# How a helical minibinder grips a Copia-like N-terminal domain

The target is a Retrotransposon Copia-like N-terminal domain-containing protein from the NPAAA clade, and the sequence used here may be one domain of it. The binder is a 90-residue helical minibinder. Every structure and every binding effect described below was computed, not measured, and any of them could be mistaken.

Target sequence: MSSTTQSLKITDPRSPFFLHPSDHPSVILTTVLLHGQTNYENWAKLMRNALKAKNKLDFILGNAIAPTDKASDEAYAWSLCNSMINSWIHNTIDPKLKSYIKCFETAKGLWDDLKE

Starting design: MSELRKKLEERLKKAPEKQKKYIKKLLKKVEKLEKEGKDEIIEDIASMLKTYDFLKDNKEAAKAYARIMGKAFPKMKIAASIMEGLVEAQ

## The starting pose

The starting design laid two of its helices across the target. Binder helix 3 ran beside the target's loop from F18 to P25. There D44 rested on P21, the side chain of S47 hydrogen-bonded to the backbone of P21, K50 lay against H24, and F54 sat between P25 and S83. L55, further along, reached L80 on a target helix.

Binder helix 4 covered the neighboring target helix. A64 sat against Y76, Y65 against L80, and I68 against I10, D73 and A77. R67 and K71 both formed salt bridges with D73. At the far end, M69, A72 and F73 met the target's loops around T11 and F18 to P21. The interface was thus largely apolar, with one strong point of charge at D73.

## Helix 4 over Y76

The first candidate carried A61F. A61 is on binder helix 4, facing the target helix, and its small side chain made only slight contact with Y76. The substitution is predicted to stabilize the complex, and it was carried forward. F61 lay against Y76, S79 and L80, and the neighboring E60 gained a hydrogen bond to Y76, while S47 lost its contact with H24. The likely reason is size: a large aromatic ring buries more apolar surface here than a methyl group can.

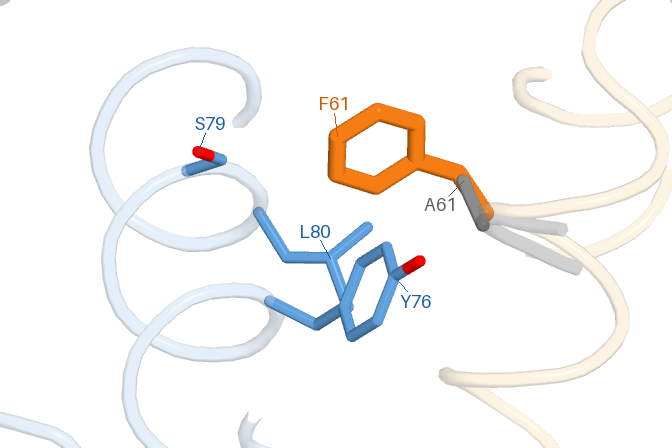
A61F on the binder, with the old side chain in gray, the new one in orange and target residues Y76, S79 and L80 in blue. Each close-up shows one of several predicted models, with close polar atoms joined by dashes; the discussion ignores those that don't recur across predictions.

The next candidate combined F54M, I68V and A72V. F54 lay against P25, I68 against I10, D73, Y76 and A77, and A72 against T11. Together the three are predicted to destabilize the complex severely, so the best design so far stayed as it was. The model settled on no trustworthy pose, which leaves no new contacts to read. All three replacements are apolar, so hydrophobicity alone evidently did not preserve the fit, but the set cannot show which substitution did the harm.

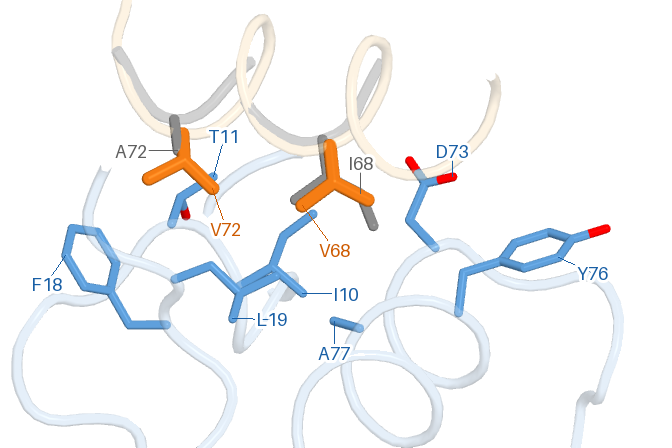
I68V and A72V on binder helix 4, near target residues I10, T11, F18, L19, D73, Y76 and A77.

## Helix 3 beside the P21 to P25 loop

Attention moved to binder helix 3 with S47H+T51L. The S47 side chain hydrogen-bonded to the backbone of P21, and T51 touched P25. This pair is predicted to destabilize the complex severely, and it was dropped. Again the predicted pose was too uncertain to interpret. Histidine is bulkier than serine and leucine bulkier than threonine, but nothing here shows whether size was the problem, or at which position.

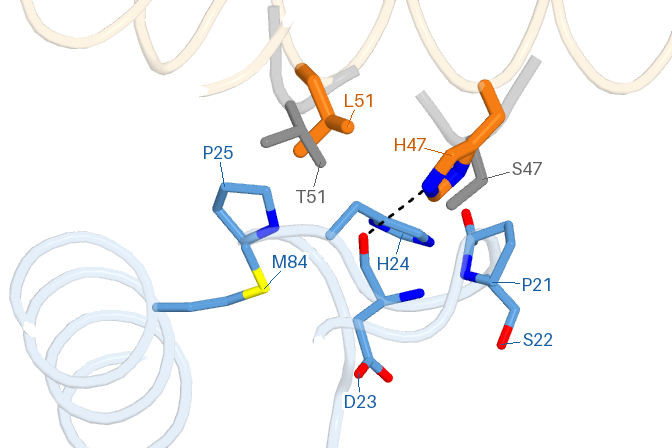
S47H and T51L on binder helix 3, near target residues P21, S22, D23, H24, P25 and M84.

## The charge at D73

E60D+R67K changed two charged residues on helix 4 while keeping the sign of each charge. E60 hydrogen-bonded to Y76 and lay against it; R67 lay against D73 and formed a salt bridge with it. The pair is predicted to destabilize the complex, and the best design so far was kept. K67 preserved both the salt bridge and the contact with D73. D60, however, had only a faint contact with Y76 and no hydrogen bond, and I68 lost its contact with D73. Aspartate's shorter side chain may simply reach Y76 less well, though the two substitutions were not tested apart.

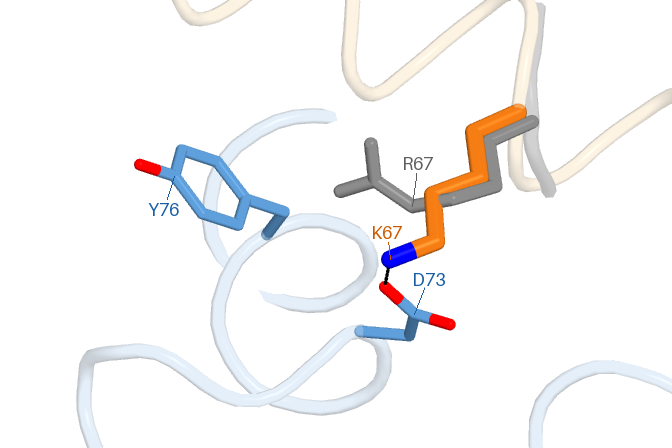
R67K on binder helix 4, near target residues D73 and Y76.

R67K returned in the candidate F54R+F61I+R67K. At this stage F54 touched P25, F61 covered Y76, S79 and L80, and R67 held D73. The combination is predicted to destabilize the complex, and it was not kept. No reliable pose emerged. Two aromatic rings were lost from apolar contacts, one of them to a charged side chain, which is a plausible source of trouble, but the blame cannot be divided among the three.

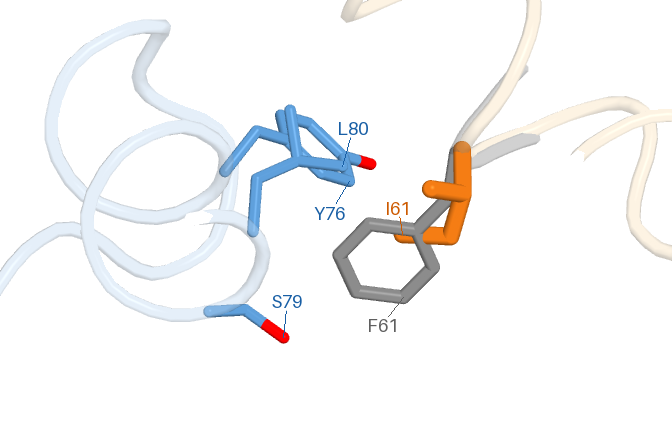
F61I on binder helix 4, near target residues Y76, S79 and L80.

S2T came next, at the loop that begins the binder chain, where S2 had no steady contact with the target. It is predicted to leave the stability of the complex about unchanged, and the best design so far remained in place. T2 made no steady contact either, as might be expected of a small polar residue replacing another away from the interface.

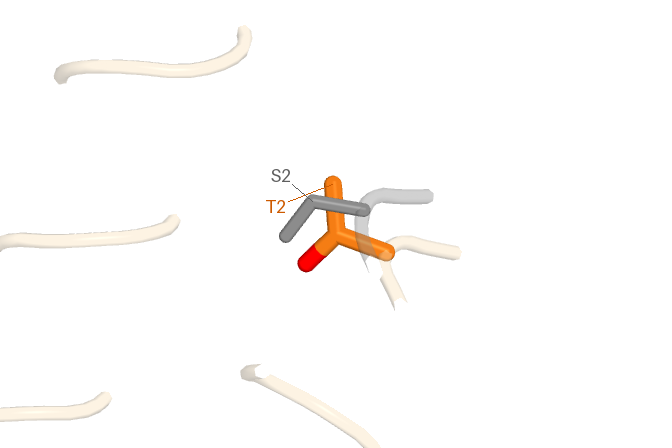
S2T in the binder's first loop, with no target residue close enough to be drawn.

R67N then tested the D73 contact alone. R67 supplied both a salt bridge and close packing against that aspartate. The substitution is predicted to destabilize the complex severely, and it was rejected. The model no longer gave a pose worth trusting. Asparagine is neutral and cannot form a salt bridge with D73, which probably accounts for much of the loss. Because this was a single substitution, the effect belongs to position 67.

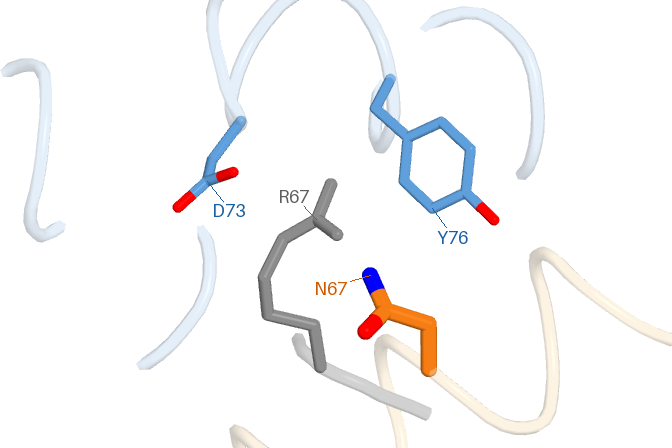
R67N on binder helix 4, near target residues D73 and Y76.

## Helix 3 between the loop and M84

M48S+T51F returned to helix 3. M48 lay against P21, and T51 against P25. Together they are predicted to stabilize the complex, and both were carried forward. S48 kept only a light touch on P21, but F51 spread over P25, L80 and M84, and Y65 gained contact with L19. The larger apolar surface of phenylalanine is the likelier source of the gain, although M48S was never tested without it.

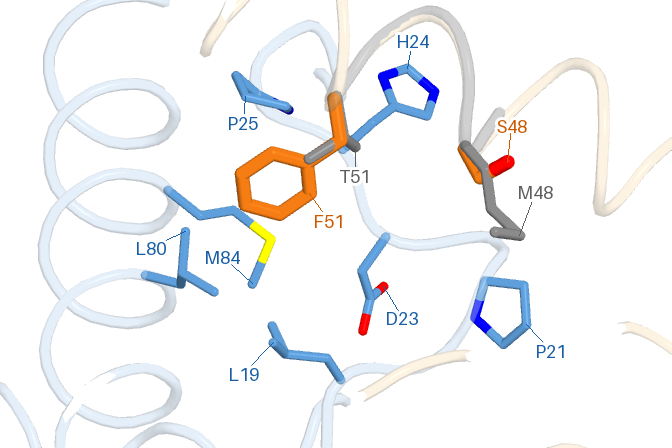
M48S and T51F on binder helix 3, near target residues L19, P21, D23, H24, P25, L80 and M84.

The following candidate, I41L+D44Y+S47G, worked further up the same helix. I41 had no steady target contact, D44 lay against P21, and S47 only brushed P21, S22 and H24. The trio is predicted to stabilize the complex, and all three substitutions were carried forward. Y44 reached both H20 and P21, while G47 retained faint contacts with P21 and H24, and L41 still had none. An aromatic ring probably suits this proline and histidine surface better than a short acidic side chain, but the separate contributions remain unknown.

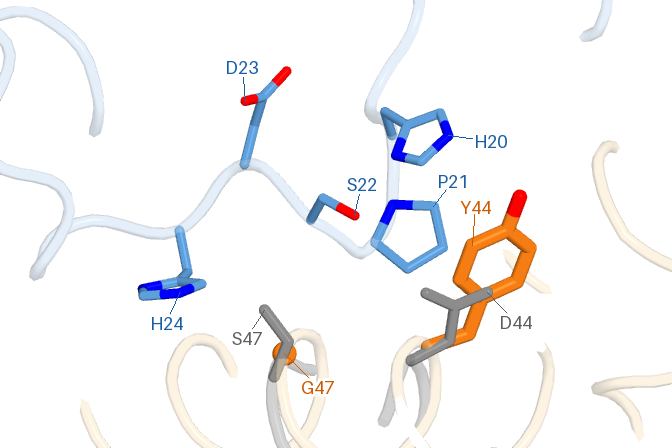
D44Y and S47G on binder helix 3, near target residues H20, P21, S22, D23 and H24.

G47S+F51T put the starting residues back at two positions. G47 made only faint contacts with P21 and H24, whereas F51 covered H24, P25, L80 and M84. The reversal is predicted to destabilize the complex, so G47 and F51 stayed. S47 did gain contacts with S22 and H24, but T51 kept only light touches on D23, H24, P25 and M84, and R67 lost its packing against D73. The lost aromatic surface at position 51 is the likely cause, with the caveat that both positions changed.

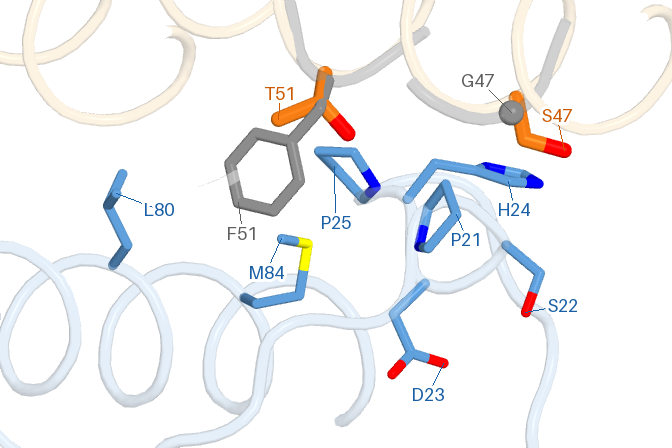
G47S and F51T on binder helix 3, near target residues P21, S22, D23, H24, P25, L80 and M84.

## Beyond the contact surface

M1P changed the first residue of the binder, which had no steady contact with the target. Even so, it is predicted to destabilize the complex severely, and it was discarded. P1 touched nothing on the target, and R67 lost its packing against D73. The contacts do not explain how a change at the chain's start could matter so much.

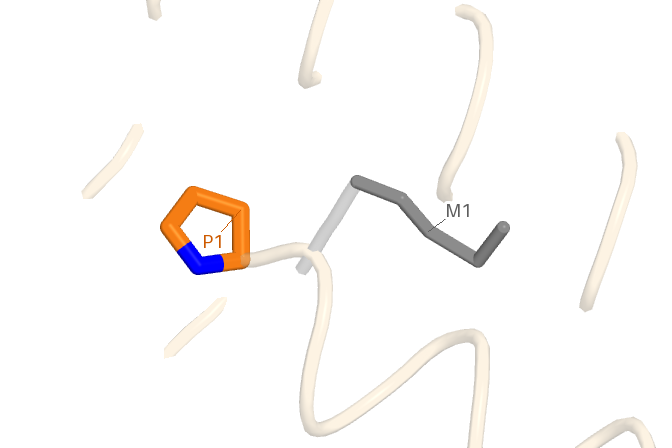
M1P at the start of the binder, with the old binder laid onto the new pose and no target residue close enough to be drawn.

E31K+K38R+G70K spanned helix 2, a loop and helix 4, all at positions without steady target contact. The set is predicted to make little difference to the stability of the complex, and it was not adopted. None of the new side chains found a steady contact, consistent with positions outside the interface.

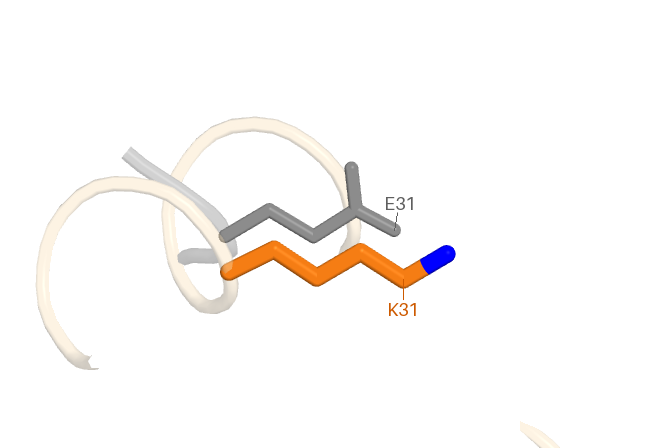
E31K on binder helix 2, with no target residue close enough to be drawn.

K24R+A62Q+S81N likewise changed residues on helices 2, 4 and 5 that did not steadily touch the target. Its predicted stability was about the same, and the best design so far stood. The new residues made no steady contacts themselves, though Y44 gained one with S22 and F54 one with S87. Those additions brought no clear predicted benefit.

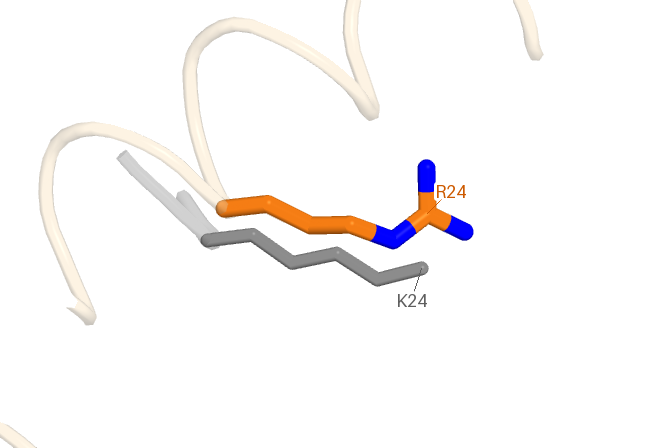
K24R on binder helix 2, with no target residue close enough to be drawn.

M1P appeared again in M1P+L4E+K75E, where none of the three original residues steadily met the target. The candidate is predicted to destabilize the complex severely, and it was set aside. The new residues made no target contacts, and R67 again lost its packing against D73. M1P alone had given a similar result, so it may be responsible here too, but L4E could also contribute by placing a charge where an apolar residue had been.

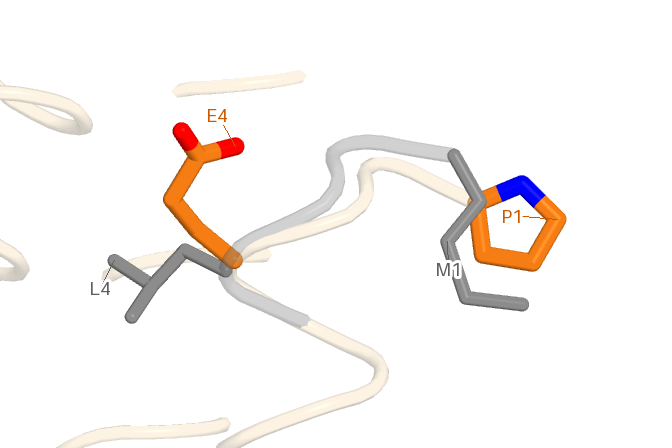
M1P and L4E near the start of the binder, with no target residue close enough to be drawn.

K38R+K75E paired a loop residue with one on helix 5, neither in steady contact with the target. It is predicted to leave the complex about as stable as before, and it was not carried forward. No new contacts formed. The result also makes K75E an unlikely culprit in the preceding candidate.

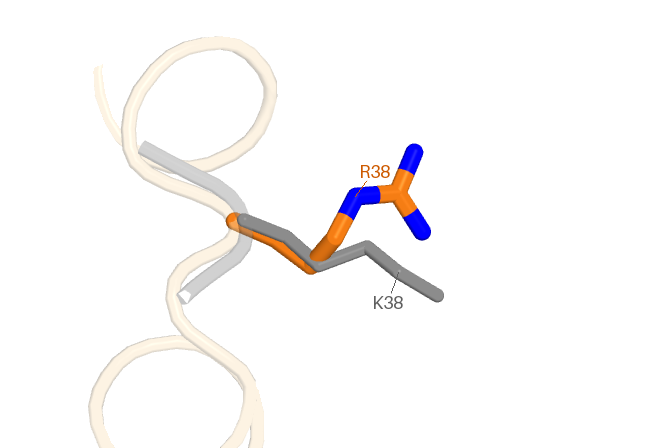
K38R in a binder loop, with no target residue close enough to be drawn.

E31K was then tried alone on helix 2, again without an original target contact to lose. Predicted stability hardly moved, and the best design so far was retained. K31 stayed clear of the target, so reversing the charge there appears to matter little.

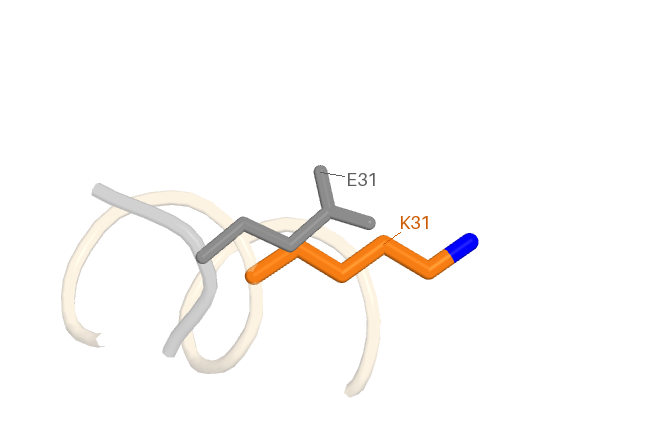
E31K alone on binder helix 2, with no target residue close enough to be drawn.

D57G+I78L altered a loop and helix 5, both without steady target contact. The pair is predicted to destabilize the complex, and it was not kept. Neither new residue touched the target, so the contacts offer no explanation. Glycine may have made the loop more flexible, but that is only a possibility, and I78L was changed alongside it.

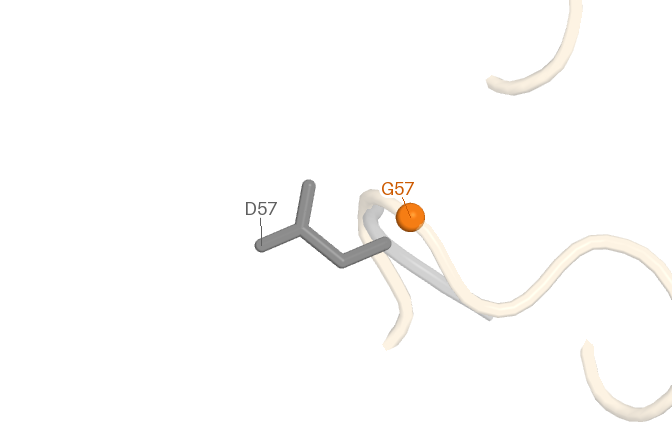
D57G in a binder loop, with no target residue close enough to be drawn.

## The finished interface

The overall best was the design carrying A61F, M48S, T51F, I41L, D44Y and S47G. It is predicted to form a far more stable complex than the starting design.

Final design: MSELRKKLEERLKKAPEKQKKYIKKLLKKVEKLEKEGKDELIEYIAGSLKFYDFLKDNKEFAKAYARIMGKAFPKMKIAASIMEGLVEAQ

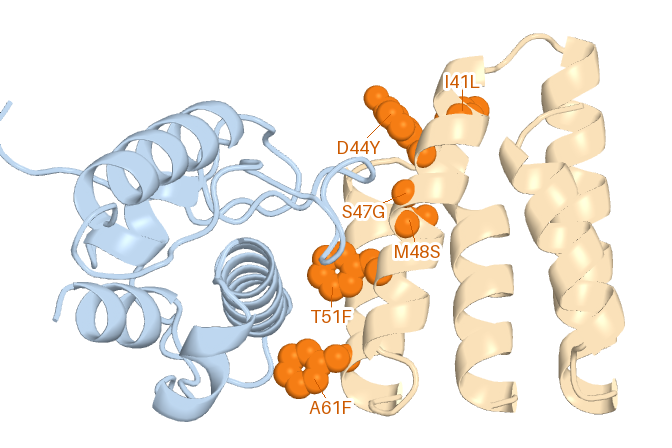
The whole final complex, with the target in pale blue, the binder in pale orange and the side chains that differ from the start as orange spheres.

## What this target wants from a binder

The predictions favor broad aromatic side chains along two stretches of the binder. On helix 4, F61 covers Y76, S79 and L80, and its gain was seen in isolation. On helix 3, F51 bridges H24, P25, L80 and M84, while Y44 covers H20 and P21; support for these two comes from combined substitutions. F54, against P25 and S83, is best left aromatic, since both candidates that replaced it fared worse, though never by that change alone.

D73 calls for a positive charge. Neutral asparagine at position 67 was strongly disfavored on its own, while lysine kept the salt bridge but appeared only in losing combinations, so arginine remains the safer choice. K71 adds a second salt bridge to D73. E60 is worth keeping for its hydrogen bond to Y76, and I68 and A72 for their apolar fit, with the same doubt about combined changes.

Position 47 can be small: glycine belonged to a favored set, and histidine to a strongly disfavored one. Finally, distance from the target does not guarantee safety. Changes at positions 31 and 38 were tolerated, but proline at position 1 is best avoided, even though its contacts do not show why.